Nanobody substitutions at the surface of a cyanobacterial DUF2442 protein

A helix-borne tyrosine, flanked in sequence by glutamates, marks the nanobody's site on the target, a DUF2442 domain-containing protein from Cyanophyceae. Nearby lie a short strand, a hydrophobic patch, a histidine-bearing loop and the N-terminus. All structures and effects described here come from computation and not from experiment.

Target sequence, possibly one domain of the protein: MQYPKLVSVQVLEDYVLLVEFTNQDYRKYDMERLFDVAMFAPLRNVALFRSFRIEPRGHGLVWSEEIDVSEYELWTRGEVPRVEELARTQVGSL

Starting nanobody: QVQLVESGGGLVQVGGSLRLSCVVSGSLFSQAKVGWYRQAPGKRREMVADIDENGNTDYAGSVKGRFTISRDNAKKTSYLQMNNVKPEDTGVYYCRLDSITSYWGQGTQVTVSS

Numbering is sequential along each chain and follows no antibody scheme. In the starting model, the binder's CDR1 and CDR2 face target Y72 and Y3. Its CDR3 runs along the target's D68–S70 strand and reaches L34, M39, F40 and H59. Each mutant is built on and compared with the working design, the best sequence up to that point.

1. T101V with S102A is predicted to weaken binding greatly. In the starting design, binder T101 in CDR3 rests against target M39 and D68, and the backbone of binder S102 hydrogen-bonds to D68. The mutant yields no reliable model of the complex, so its contacts cannot be read. Both substitutions remove a hydroxyl, which may be costly beside an aspartate, but their effects cannot be separated.

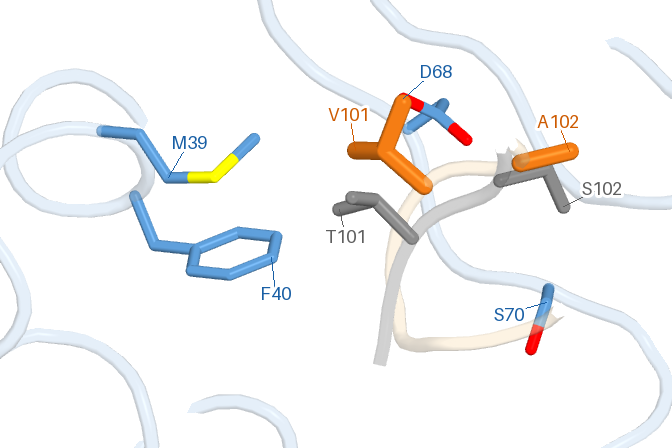
T101V and S102A, laid onto the earlier design's pose, near target M39, F40, D68 and S70, with old side chains gray, new ones orange and target residues blue. Dashes in these pictures mark polar contacts in a single prediction; the text follows the consensus of the predictions, so the two can differ.

2. With Q31T and T101S, the binder is predicted to outperform the working design. Binder position 31, in CDR1, only grazes target Y72 and R77 as either residue. At 101, serine gives up threonine's contact with target M39 and hydrogen-bonds to both the side chain and the backbone of D68. Losing the methyl group may let the hydroxyl settle against the aspartate, although a contribution from Q31T is not excluded. Both substitutions enter the working design.

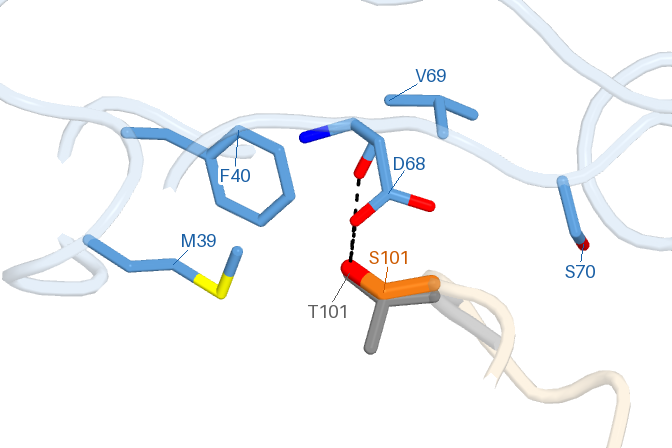
T101S with target M39, F40, D68, V69 and S70.

3. For K33L with E53D, computed affinity falls below that of the working design. Binder K33 in CDR1 lies against target Y3 and Y72 and forms a salt bridge with E71, though it also sits near the like charge of K5. Leucine keeps only the tyrosine contacts. In CDR2, binder E53 hydrogen-bonds to target Y72 and pairs with R77, whereas the shorter aspartate just brushes Y72. Binder R96 picks up E71 and a hydrogen bond to H59, but this apparently does not offset the losses, which include the hold of binder D52 on Y3.

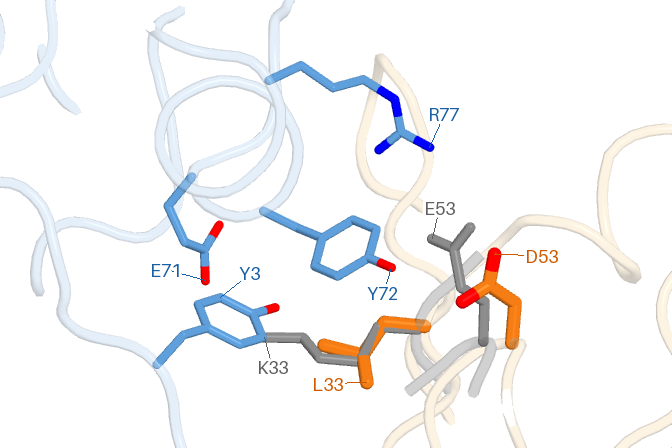
K33L and E53D with target Y3, E71, Y72 and R77.

4. The combination of K33L, E53D and S99T is evaluated as unfavorable for predicted binding. Positions 33 and 53 again give up their salt bridges, and binder R96 turns from target E55 to E71. Binder residue 99 in CDR3 hydrogen-bonds to target S70 through its backbone, a bond that threonine preserves. The added substitution does not rescue the other two.

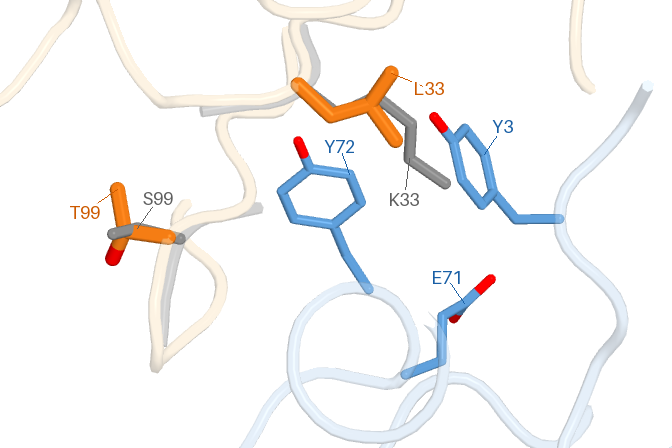
K33L and S99T with target Y3, E71 and Y72.

5. K33L with S102T leaves predicted binding about where it is. Leucine again covers target Y3 and Y72 without the link to E71, and binder T102 keeps the backbone hydrogen bond to D68. Binder Y37 and R96 lose some contact with target H59, and R96 loses E55, so the contacts do not explain why the mutant holds level. The working design is unchanged.

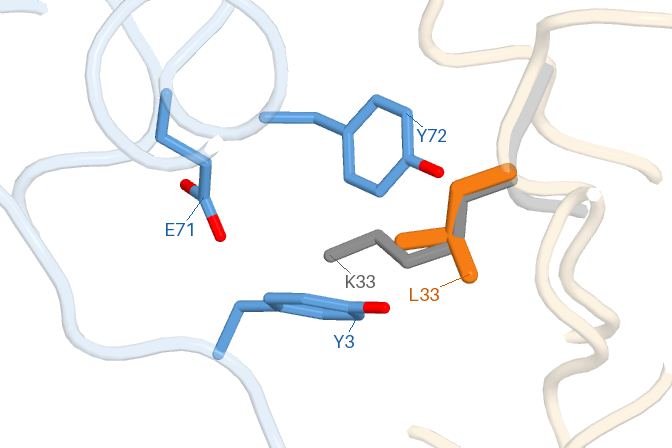
K33L with target Y3, E71 and Y72.

6. Carrying R96T, I100V and S101Y, the binder falls far short of the working design in predicted binding. All of these CDR3 positions engage the target beforehand: R96 at E55 and H59, I100 at L34, F40, E73 and S70, and S101 at D68. No dependable pose emerges for the mutant. Removing a charge, trimming a hydrophobic side chain and putting a ring in place of serine could each contribute.

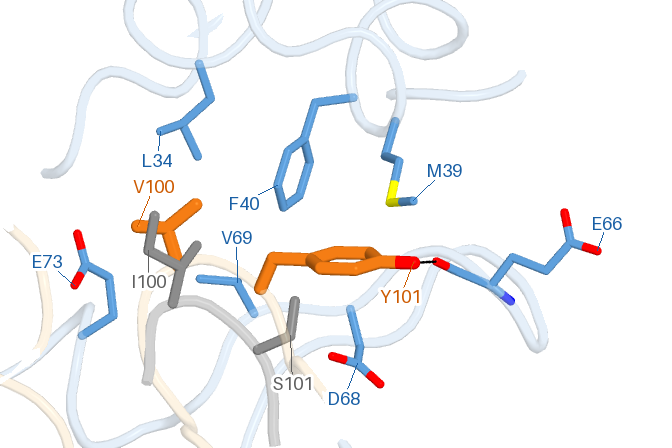
I100V and S101Y with target L34, M39, F40, E66, D68, V69 and E73.

7. With K33V alone, computed affinity is sharply diminished. The complex can no longer be modelled with confidence. Valine cannot replace the lysine's salt bridge to target E71, and, being shorter than lysine or leucine, it may also fail to span Y3 and Y72.

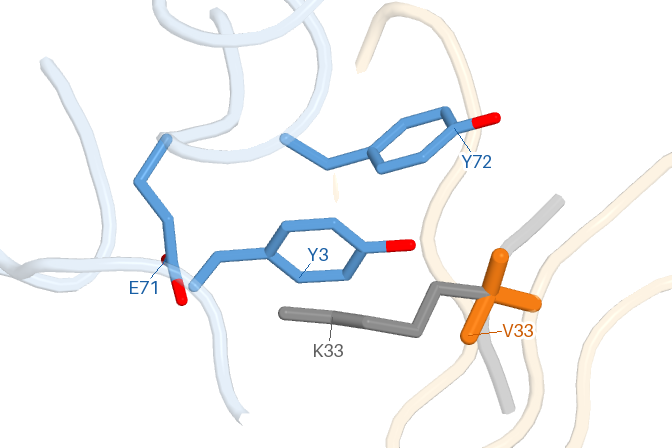
K33V with target Y3, E71 and Y72.

8. G55D is evaluated as favorable for predicted binding. Binder position 55, in CDR2, has no persistent contact with the target as glycine or as aspartate. Elsewhere, binder E53 gains packing against target Y72, while binder D98 loses its packing against S70. An indirect effect on the loop's shape is possible, but the contacts give no clear explanation. D55 joins the working design.

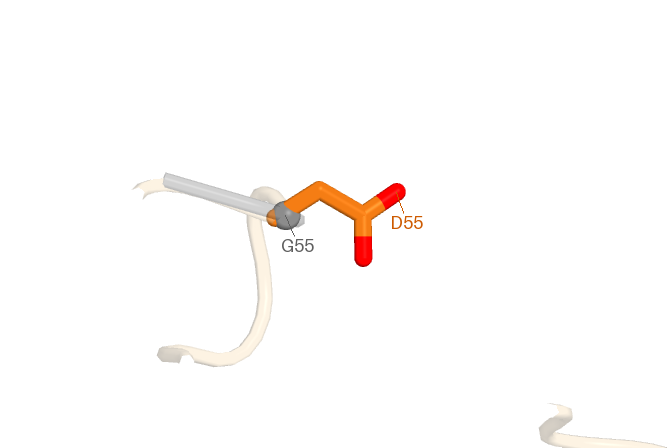
G55D, with no target residue close enough to be drawn.

9. K33L by itself is predicted to weaken binding greatly. Leucine still lies against target Y3 and Y72, but the salt bridge to E71 is gone, as is the packing of binder E53 on Y72 and binder R96 on H59. One possible reading is that the lysine offsets the acidic surroundings, including binder D98, which lies near target E71 in the starting model. That reading is incomplete, since mutant 5 also combines L33 with D98 and holds level.

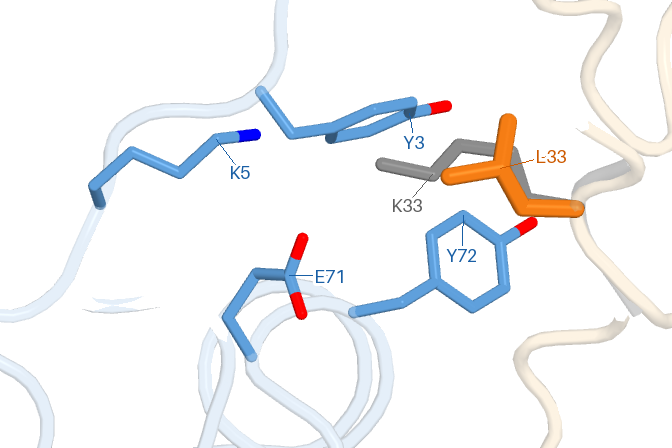
K33L with target Y3, K5, E71 and Y72.

10. With K33L, D98A and S102T together, the binder is predicted to surpass the working design. L33 keeps the contacts with target Y3 and Y72, A98 in CDR3 touches Y72 as the aspartate does, and T102 retains the backbone bond to D68. Binder R96 now pairs with target E71, despite approaching K5, and framework Y37 gains a hydrogen bond to target H59. Binder E53 loses its bonds to Y72 and R77. Removing the acid at 98 plausibly makes the lysine dispensable, but D98A is not tested alone, and the gain belongs to the combination. All three substitutions are carried forward.

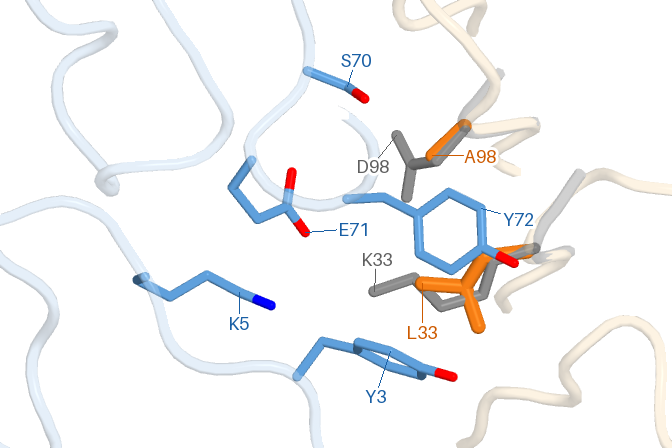
K33L and D98A with target Y3, K5, S70, E71 and Y72.

11. For S101W with T102V, computed affinity drops far below that of the working design. Tryptophan spreads over target M39, F40 and D68 but gives up the serine's hydrogen bonds to D68. Valine keeps the backbone bond from 102 and adds contact with target S70. The extra nonpolar contact appears to be a poor exchange for polar bonding to the aspartate.

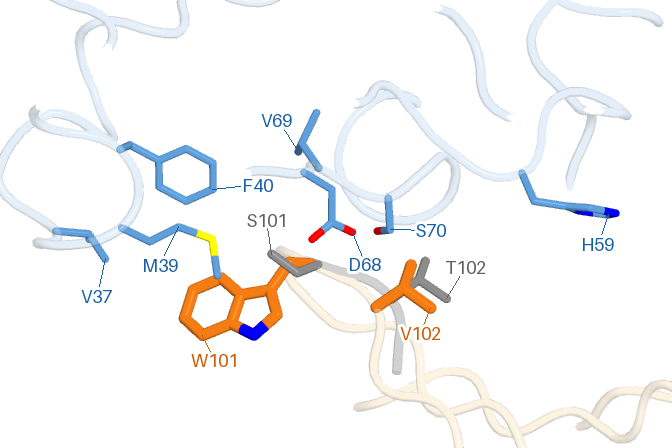
S101W and T102V with target V37, M39, F40, H59, D68, V69 and S70.

12. S101Q with T102I is judged unfavorable for predicted binding. Glutamine still hydrogen-bonds to target D68 and reaches M39, F40 and the backbone of E66, but the bond to the D68 backbone disappears. Isoleucine leans on target H59 and S70 and loses the backbone bond from 102 to D68. Binder I100 also gives up part of its hold on S70 and its contact with E73, which suggests that the larger side chains shift CDR3 against the strand.

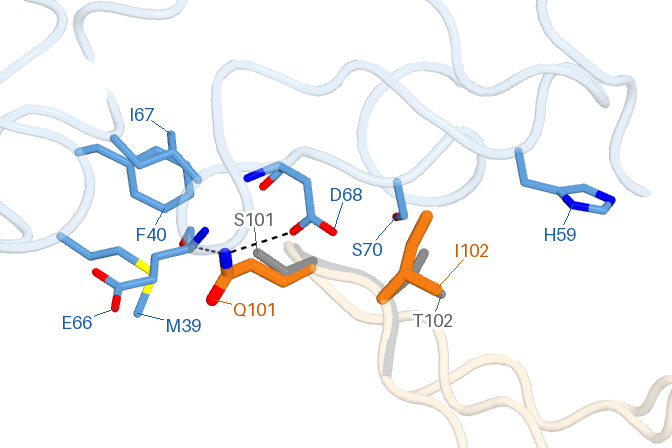
S101Q and T102I with target M39, F40, H59, E66, I67, D68 and S70.

13. L33I, I100Y and S101T together are predicted to weaken binding substantially. I33 touches the same target tyrosines as leucine, and T101 keeps the hydrogen bonds to D68 while adding M39. The clearest change is at 100, where tyrosine leaves target L34 for V37 and M39, retains F40 and E73, and keeps only part of the backbone bonding to S70. The ring may be too large for the space that isoleucine fills, although the other substitutions could share the cost.

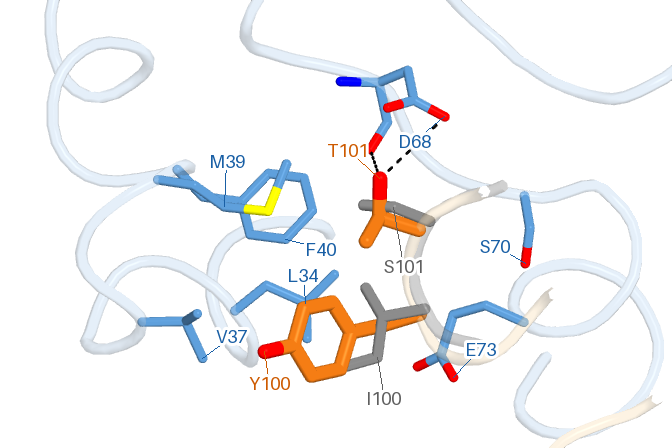
I100Y and S101T with target L34, V37, M39, F40, D68, S70 and E73.

14. With T31Y, E53D and R96H, the binder is expected to underperform the working design by a wide margin. Position 31 stays at the fringe of target Y72, and D53 gains a hydrogen bond to that residue. Histidine at 96, shorter than arginine and mostly uncharged, makes no lasting target contact, so the links to E71 and H59 vanish. Binder Y37 also lets go of H59, and binder D52 loses its packing on Y3. The loss of arginine is the likeliest cause, though it is not isolated.

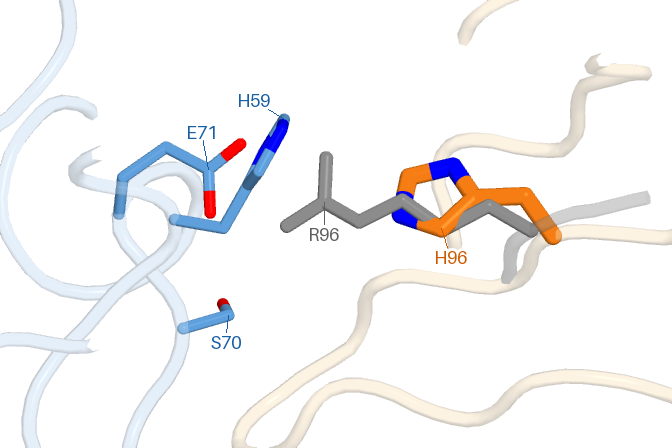
R96H with target H59, S70 and E71.

15. For I100A with T102Y, modelled affinity is greatly reduced. Alanine keeps the backbone bonds to target S70 and still touches L34 and F40, but it loses E73 and presumably fills the patch less well. Tyrosine trades the backbone bond to D68 for packing on S70 and a hydrogen bond to E71. Binder Y37 loses H59 and binder D52 loses its bond to Y3, and new contacts with target M1 and R77 evidently do not compensate.

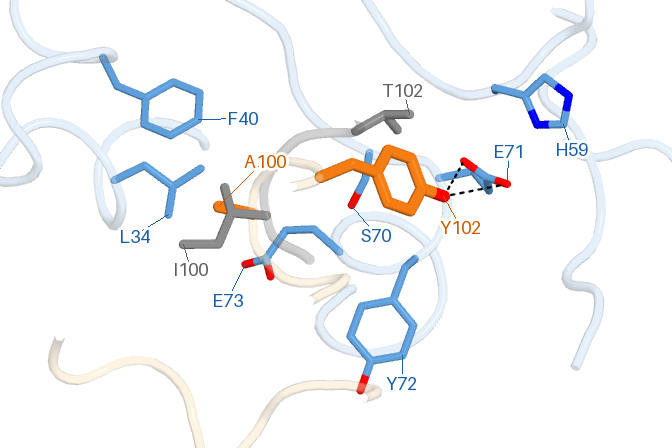
I100A and T102Y with target L34, F40, H59, S70, E71, Y72 and E73.

16. D52E is evaluated as unfavorable for predicted binding. Both acids at this binder CDR2 position hydrogen-bond to target Y3 and lie against it, so the contacts do not account for the difference. The longer, more flexible glutamate may pay more to hold the same arrangement.

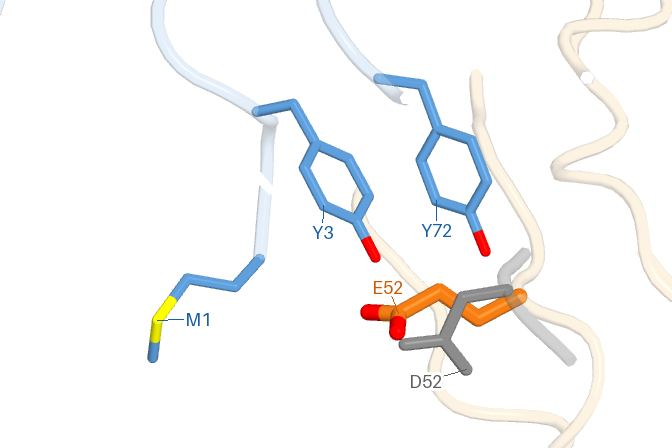
D52E with target M1, Y3 and Y72.

The best design overall is mutant 10, which differs from the start by Q31T, K33L, G55D, D98A, T101S and S102T. Its interface is modelled with confidence, and its predicted binding is far better than that of the starting nanobody.

Final design: QVQLVESGGGLVQVGGSLRLSCVVSGSLFSTALVGWYRQAPGKRREMVADIDENDNTDYAGSVKGRFTISRDNAKKTSYLQMNNVKPEDTGVYYCRLASISTYWGQGTQVTVSS

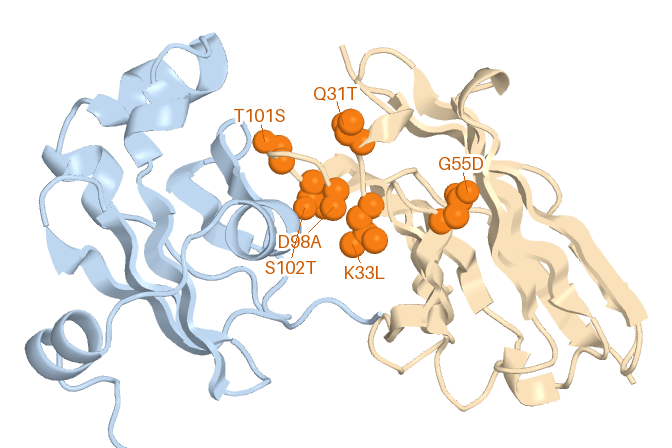
The whole final complex, with the target pale blue, the binder pale orange and the side chains that differ from the start as orange spheres.

Against this target, the predictions favor a CDR3 that lies closely along the D68–S70 strand, with backbone hydrogen bonds from binder positions 99, 100 and 102. They favor isoleucine at 100 against target L34 and F40, serine at 101 to bond with D68, and a small residue such as threonine at 102. Arginine at binder 96 links target H59 and E71, with framework Y37 supporting H59. Near the target's N-terminus, the preferred design keeps aspartate at binder 52 for Y3, and binder D58 contacts M1 and Q2. Aspartate at binder 55 helps without a steady contact of its own.

Target Y3 and Y72 call for a side chain at binder 33 long enough to touch both: lysine, or leucine when accompanied by A98 and T102. The predictions disfavor valine or an unaccompanied leucine at 33, and glutamate at 52. On the evidence of combined substitutions only, they also disfavor replacing R96, changing the size of I100, shortening E53 and placing bulky residues at 101 or 102, even where these add contacts.